# Minibinder edits against an archaeal DUF134 protein

Target, a DUF134 domain-containing protein from Archaea: MRRRRRGRRGRLPIQPKIREEPETKKLVPEPIQDETVILLEAAEFEAMRLVDFEGMYQEEAGGQMGVSRGTIWRLLQSGRIKVIKSILEGRPLLLKSDE

Starting minibinder, 89 residues: GDDDDDDDDDDDEEEKEENKEFNELYEELKPEFKELFDKMDEIIAKIIFRTVFTLAARQAKKNGESYEKARETFKEILKKAFGLSSSSS

Predicted starting complex, target first:
């Protein structure tokens, strides 16, 4: 029993299973002013979820996602801009699944 | 952990302070926006809150304006962004 093979299926804290956001995969502004979709990458959304929603520091979020703190910072900048552009330009925001 | 941050720390330390200020403000405002959180995914709403807060705080810092002014601008933008212009008059 070298490794407690626990079948304890619960939530796995860090997995590319971002498909847990089942209901909201697309945010559609009203009114739509430009039908050109803005693609929010799964990693961008996950970084924002960990930092902006859960309140983690960037170092901790990097540990959970397996990337450096600097990568988290870039993901946050990119994702935050996309959210703002969706609002300002009236463009749908699509949360891209990682499969 | 006090050591940690001297590597280029100006950015990290200011981010930590902004995180604290945002979290305190968010908890203070959360009851006022409770109906919004019932209508919209809280994750998305909080992300928008944070983004608008960061912009307002940066603008205030750049202009030398008080935190209270930034706070009022932040709340007004949020109400417009969520369609709550008359909110619960």
């Amino acid at each position: 029993m070298r490794r407690r093979r626990r079948g304890r299926r619960g939530r796995l804290p860090i997995q590319p299973k971002i498909r847990e956001e089942p209901e909201t995969k697309k945010l559609v502004p009203e009114p739509i002013q430009d039908e050109t979709v803005i693609l929010l990458e799964a990693a961008e959304f996950e970084a924002m979820r960990l930092v902006d929603f859960e309140g983690m520091y960037q170092e901790e979020a990097g540990g959970q996602m397996g990337v450096s703190r600097g990568t988290i910072w870039r993901l946050l900048q990119s994702g935050r801009i996309k959210v703002i552009k969706s609002i300002l330009e009236g463009r749908p925001l699509l949360l891209k699944s990682d499969e | 952990g006090d050591d940690d941050d001297d590597d280029d720390d100006d950015d990290d330390e200011e981010e930590k302070e902004e995180n604290k200020e945002f979290n305190e403000l968010y908890e203070e405002l959360k009851p006022e926006f409770k109906e919004l959180f019932d209508k919209m995914d809280e994750i998305i709403a909080k992300i928008i809150f944070r983004t608008v807060f960061t912009l307002a705080a940066r603008q205030a810092k750049k202009n030398g304006e008080s935190y209270e002014k930034a706070r009022e601008t932040f709340k007004e933008i949020l109400k417009k962004a969520f369609g709550l212009s008359s909110s619960s008059s």

The target site combined a hydrophobic helical face (Phe45, Met48, Phe53, Val83, Ile84, Ile87), charged residues around it (Asp52, Arg69, Arg80) and a strand running from Lys25 to Pro29. The starting binder laid helix 2 across the face, while helix 1 formed salt bridges with both arginines.

All structures and binding effects here are model predictions, not experimental findings. Each variant was built on and compared with the template, meaning the best design up to that point.

## Helix 2 on the hydrophobic face

T51S removed a methyl group from binder Thr51, which lay against target Arg80 and Ile84. Modelled in complex with the target, the variant was seemingly a far stronger binder, and it became the template. Ser51 kept both contacts and added target Val83. The pose shifted, and binder Glu15 traded its salt bridge with target Arg80 for one with Arg69, also settling against Tyr57 and the Gln58 backbone. The smaller side chain probably let the helix seat better.

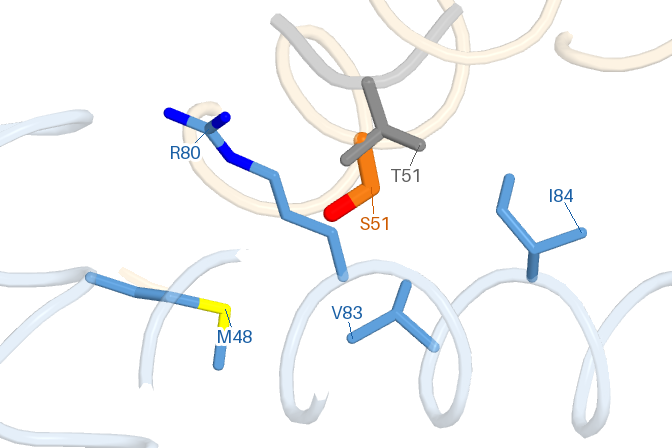
T51S beside target Met48, Arg80, Val83 and Ile84, with the old side chain gray, the new one orange and target residues blue. Throughout, dashed lines are the polar contacts of just the one model drawn; only those that persist from model to model count as bonds in the text.

D41E/E42V/I47M changed Asp41, which grazed target Thr24; Glu42, which rested on Phe53; and Ile47, which contacted Phe45 and Met48. The binder bearing these edits was predicted to underperform the template. Glu41 hydrogen-bonded to target Glu23 and Thr24, Val42 stayed on Phe53, and Met47 additionally reached Leu40 and Val83. However, the pose moved and binder Glu15 lost target Tyr57 and Arg69. That may have outweighed the gains, though no single edit could be blamed.

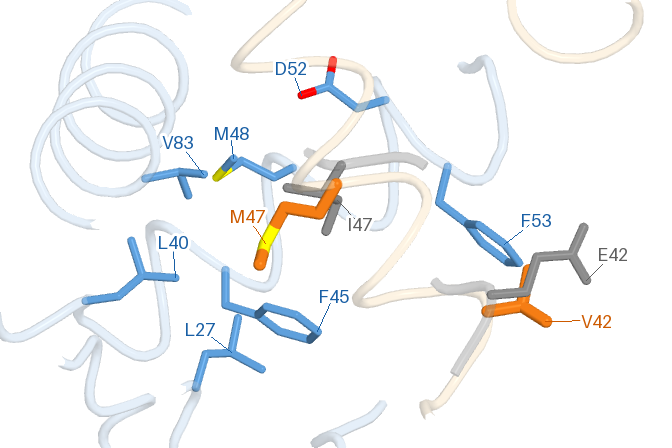
I47M and E42V with target Leu40, Phe45, Met48, Phe53 and Val83.

I43F put an aromatic ring in place of Ile43, which sat among target Phe45, Arg49 and Phe53. Engineered into the template, the edit was predicted to loosen binding sharply. No reliable pose emerged, so new contacts could not be assigned. The ring was probably too bulky for the space between the target's phenylalanines.

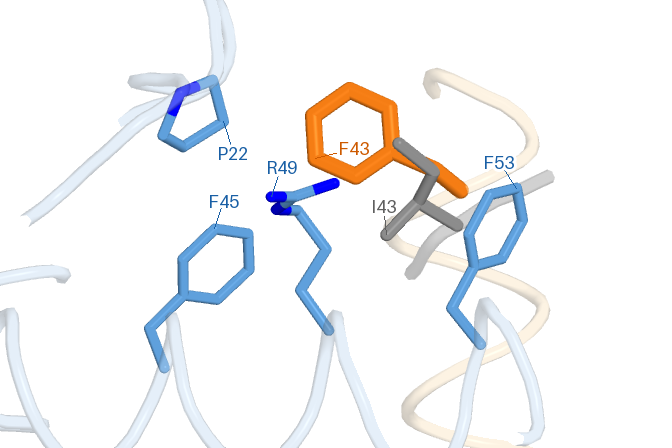
I43F with target Phe45, Arg49 and Phe53.

I44A shortened Ile44, which packed against target Leu27 and Phe45. The modelled variant was seemingly a much weaker binder. Ala44 only brushed Leu27, and although binder Ile48 moved onto that residue, the shifted pose cost Glu15 its contacts with target Tyr57 and Arg69. Alanine likely left too much hydrophobic space unfilled.

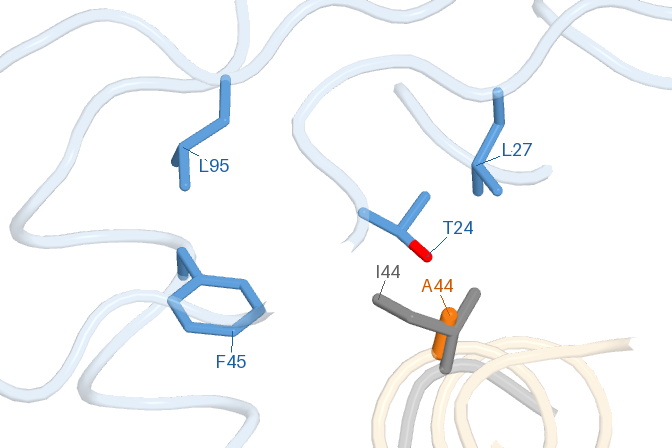
I44A with target Leu27, Phe45 and Leu95.

I48L/L84Q/S89Q altered Ile48, lightly touching target Leu27, Val83 and Ile87, along with Leu84 and Ser89, neither of which had a steady contact. This binder was predicted to fall short of the template. Leu48 packed against target Val83 and Ile87, while neither glutamine found a lasting partner. The pose changed and binder Ile43 came off target Phe45, a plausible cost of the combination.

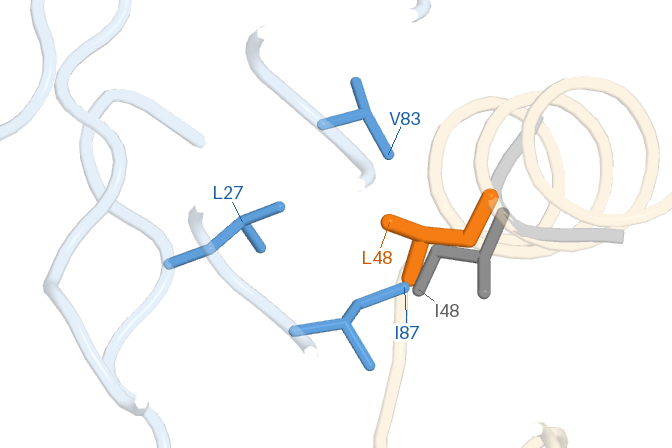
I48L with target Leu27, Val83 and Ile87.

## Strand 1 and the helical contacts

L84W enlarged Leu84 in the binder's strand 1, still without a consistent target partner. In the model, the edit left binding about the same, and it was not kept. Trp84 spread over target Leu27, Pro29, Ser86 and Ile87. The contacts did not explain why this added packing brought no gain.

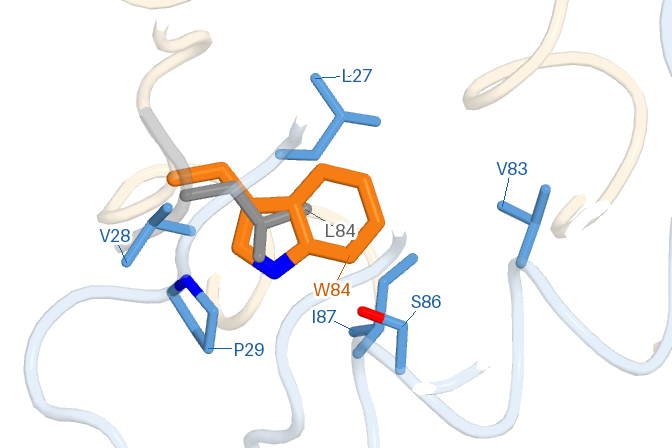
L84W with target Leu27, Val28, Pro29, Ser86 and Ile87.

R50Y replaced Arg50, which formed a salt bridge with target Asp52 and lay against the like-charged Arg80. The modelled variant appeared to bind far more weakly and had no dependable pose. Tyrosine cannot supply a positive charge, so pairing with Asp52 probably mattered more than any repulsion from Arg80.

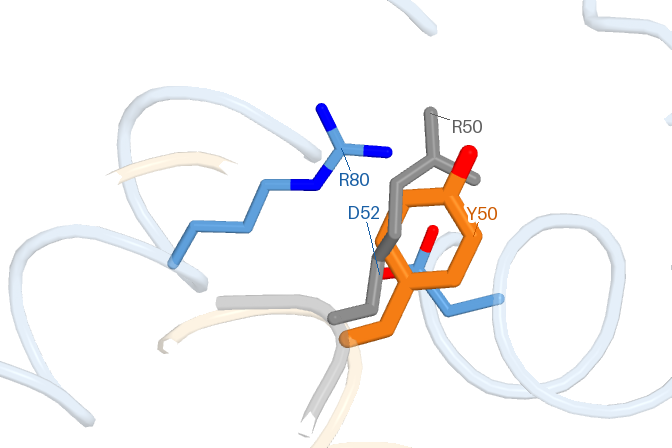
R50Y with target Asp52 and Arg80.

I47R introduced a charge at Ile47, which was nestled against target Phe45 and Met48. The binder bearing it was predicted to do far worse than the template. The model could not place it with confidence. Burying a long, charged side chain against these nonpolar residues was likely too costly.

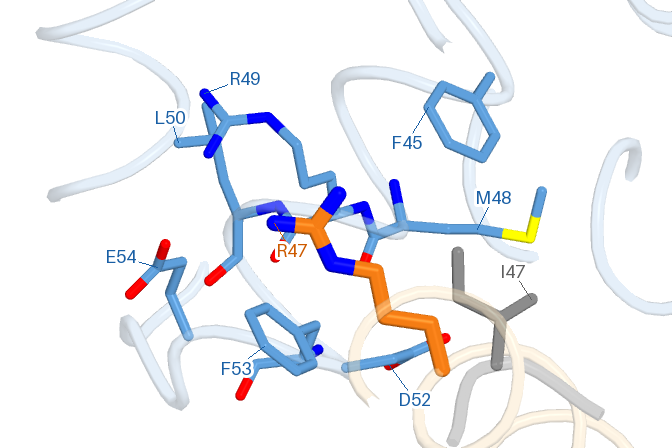
I47R, laid onto the template's pose, with target Phe45, Met48, Arg49, Asp52 and Phe53.

E15L changed Glu15 in helix 1, which touched target Tyr57 and Gln58, hydrogen-bonded to the Gln58 backbone and paired with Arg69. Introduced into the template, it greatly loosened predicted binding. Leu15 held no steady contact, the pose shifted, and binder Ser51 lost target Ile84. The carboxylate probably anchored helix 1 through polar bonds that leucine cannot make.

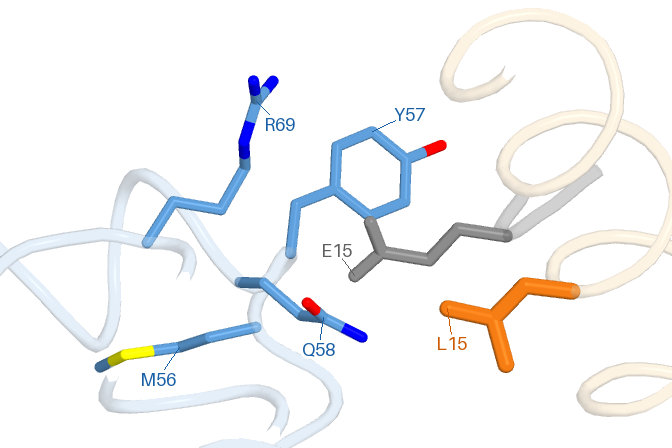
E15L with target Met56, Tyr57, Gln58 and Arg69.

E15A/S51M/G83A changed the same glutamate, together with Ser51, which lay on target Arg80, Val83 and Ile84, and Gly83, which had no stable contact. The variant was seemingly a far weaker binder in the model, with no trustworthy pose. Losing the carboxylate and crowding position 51 were both plausible causes, but their effects could not be separated.

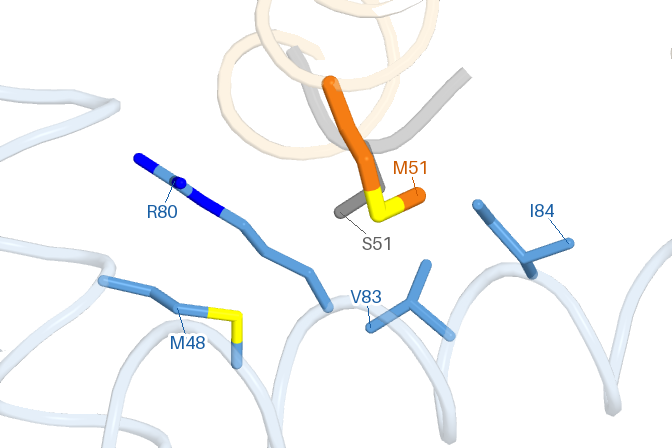
S51M with target Met48, Arg80, Val83 and Ile84.

## The two ends of the binder

S88N edited Ser88 in strand 1, which made no sustained target contact. The binder bearing it was predicted to outperform the template and took its place. Asn88 only skimmed target Glu23, Thr24 and Lys25, but neighbouring binder Ser87 now packed against target Lys26. The edit may have helped the binder's tail settle along the target strand.

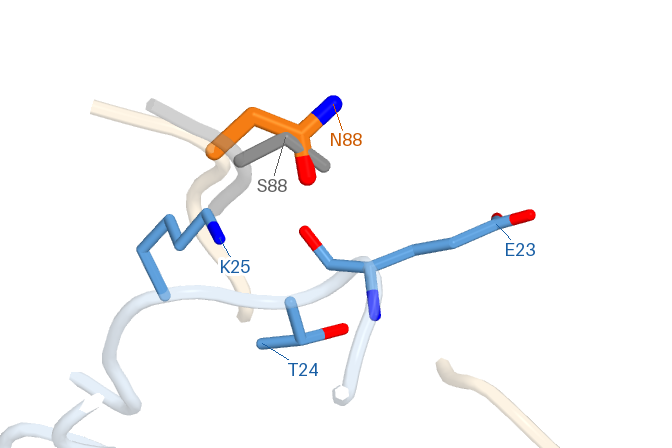
S88N with target Glu23, Thr24 and Lys25.

D11N neutralized Asp11, which had a backbone hydrogen bond with target Arg69. Engineered into the new template, the edit essentially preserved predicted binding and was not adopted. Asn11 made only slight contact with Arg69, suggesting that neither the charge nor that bond contributed much.

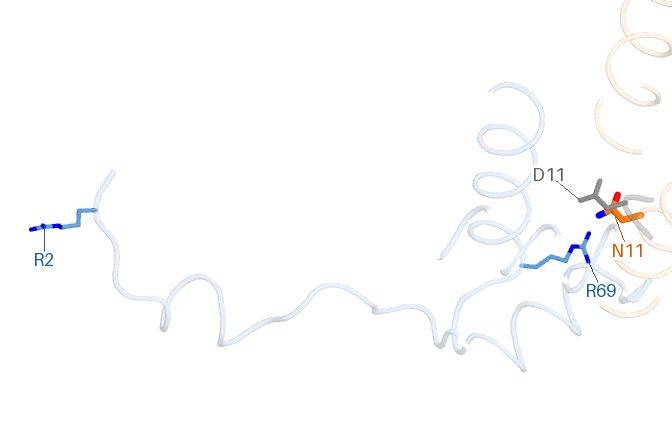
D11N with target Arg2 and Arg69.

D11K reversed the charge of the same aspartate beside target Arg69. The modelled variant was seemingly no different as a binder, so Asp11 stayed. Lys11 scarcely reached Arg69, and elsewhere binder Arg58 drew near target Arg80. Tolerance of either charge suggested that position 11 was peripheral.

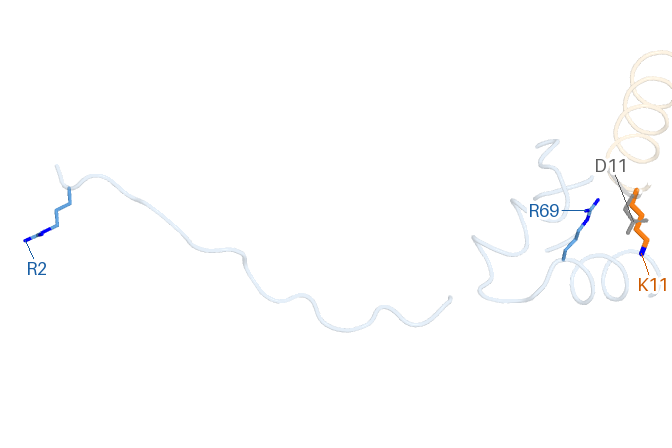
D11K with target Arg2 and Arg69.

L84F replaced Leu84, which in this template rested on target Pro29 and Ile87. The binder bearing it was predicted to underperform the template. Phe84 kept those partners and added target Leu27, Val28 and Ser86. As with tryptophan, broader packing did not help, and the contacts offered no reason for the decline.

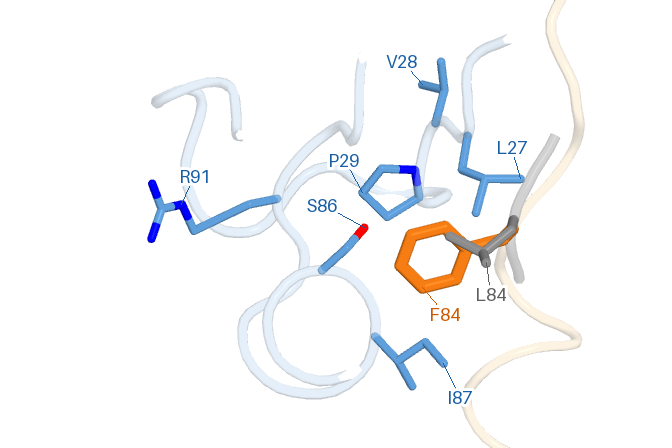
L84F with target Leu27, Val28, Pro29, Ser86 and Ile87.

## The Arg80 region and the target strand

T54D/G83K/L84F combined that edit of Leu84, on target Pro29 and Ile87, with changes at Thr54, which grazed Arg80, and Gly83, now sharing a backbone hydrogen bond with Glu30. Together the edits tightened predicted binding, and all three entered the template. Asp54 packed against target Arg80, Lys83 kept the backbone bond, and Phe84 made the same contacts as it had alone. Binder Ile44 moved from target Phe45 to Leu95, and Ile48 gained Ile87, while Ala81 lost Ile87 and Ser87 lost its packing on Lys26.

Since L84F alone had fared worse, the gain presumably required one or both companion edits. An acid beside Arg80 was chemically reasonable, but no variant isolated it.

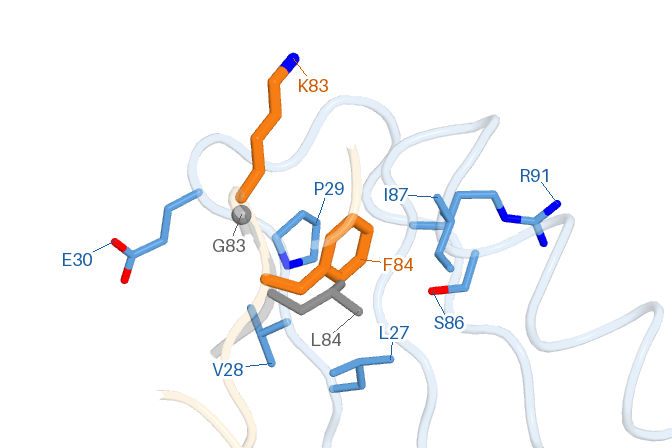
L84F and G83K with target Leu27, Val28, Pro29, Glu30, Ser86 and Ile87.

S51D placed an acid at Ser51, which contacted target Arg80, Val83 and Ile84. The modelled variant was seemingly a weaker binder. Asp51 formed a salt bridge with Arg80 but lost Val83, and both it and binder Asp54 sat close to target Asp52. Binder Arg50 lost its bridge to Asp52, Asp41 its bridge to Lys25, and Ile43 its contact with Phe45. Crowded negative charge probably cost more than the new pairing returned.

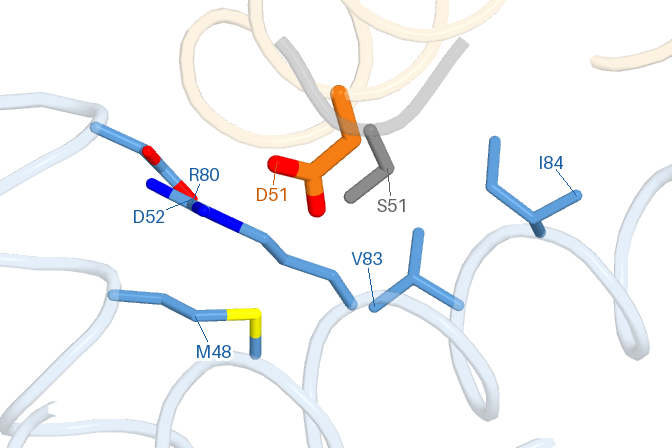
S51D with target Met48, Asp52, Arg80, Val83 and Ile84.

S89Q lengthened the terminal Ser89, which had no regular target partner. This binder was predicted to perform like the template and was not carried forward. Gln89 merely brushed target Thr24 and Lys26, as might be expected of an exposed chain end.

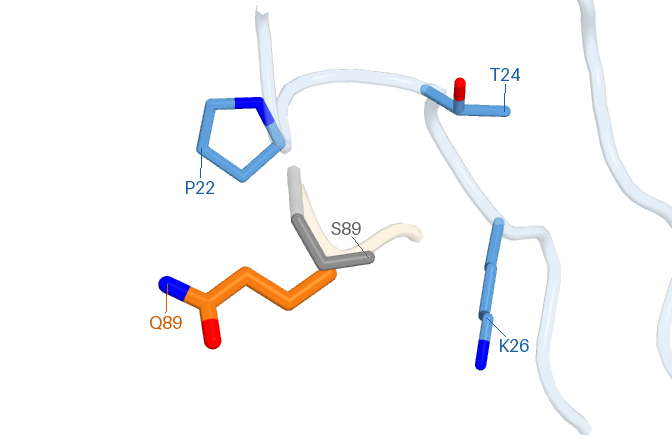
S89Q with target Pro22, Thr24 and Lys26.

E42L/R58N/F84Q changed Glu42, on target Phe53; Arg58, hydrogen-bonded to Gln77; and Phe84, which covered Leu27 through Pro29, Ser86 and Ile87. Engineered into the template, the edits loosened predicted binding. Leu42 stayed on Phe53, Asn58 lost steady contact, and Gln84 retained only Pro29 and Ile87. Binder Met40, Ile44 and Ile48 lost target Leu27, Leu95 and Ile87, respectively, though Ala81 regained Ile87. Thinner packing and the missing hydrogen bond may both have contributed.

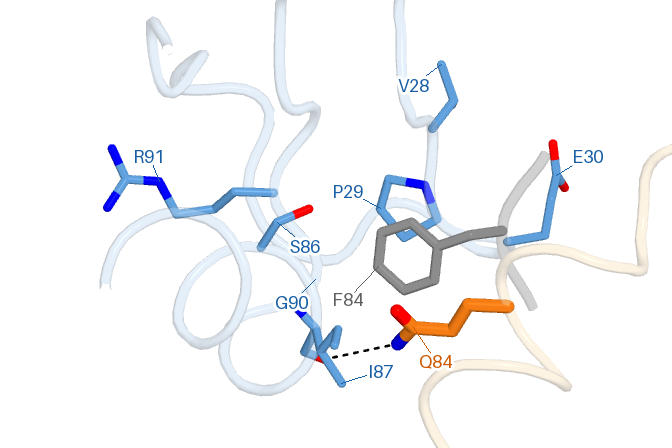
F84Q with target Val28, Pro29, Ser86 and Ile87.

I43T/D54G/K83G altered Ile43, among target Phe45, Arg49 and Phe53; Asp54, against Arg80; and Lys83, backbone-bonded to Glu30. The modelled variant was seemingly a much weaker binder. Thr43 lost Phe45, and neither glycine held a steady contact. In the shifted pose, binder Glu15 left target Tyr57 and Gln58 for Arg80, near the like-charged Asp52. Reduced packing and two flexible glycines in helices could each have unsettled the interface.

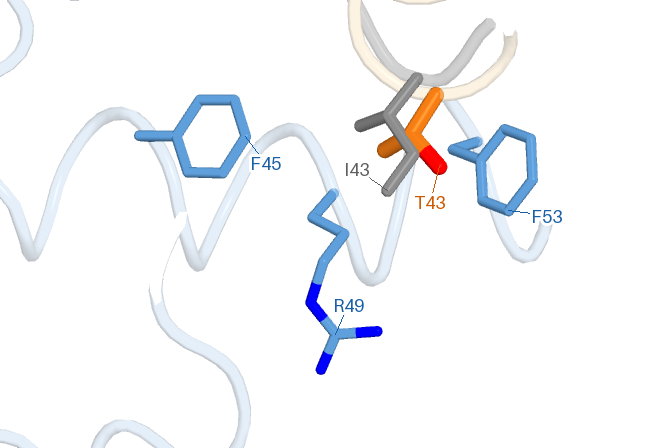
I43T with target Phe45, Arg49 and Phe53.

## The whole interface

The best design carried T51S/T54D/G83K/L84F/S88N. Its interface was modelled with confidence, and it was predicted to bind far better than the starting design.

Final sequence: GDDDDDDDDDDDEEEKEENKEFNELYEELKPEFKELFDKMDEIIAKIIFRSVFDLAARQAKKNGESYEKARETFKEILKKAFKFSSSNS

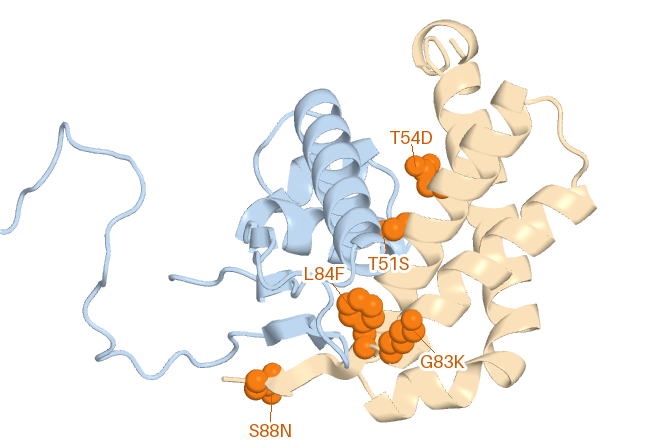
The final complex, with the target pale blue, the binder pale orange and side chains that differ from the start as orange spheres.

The predictions favored a closely fitted aliphatic core on helix 2: Ile43 and Ile47 against target Phe45 and its neighbours, and Ile44 toward the target strand. They preferred a small, neutral serine at binder position 51, facing target Arg80, Val83 and Ile84. Two charged binder residues appeared to anchor the pose, Arg50 at target Asp52 and Glu15 at target Gln58 and Arg69.

Binder strand 1 formed backbone hydrogen bonds with target Lys26 and Val28, and asparagine was favored at its position 88. Phe84 was favored only in company with Asp54 and Lys83, while positions 11 and 89 tolerated the polar replacements tried.

The models argued against a ring at binder position 43, truncation at 44, a buried positive charge at 47, an acid at 51, and loss of either anchoring charge. Extra contacts were no guarantee of better predicted binding, particularly when existing ones were displaced.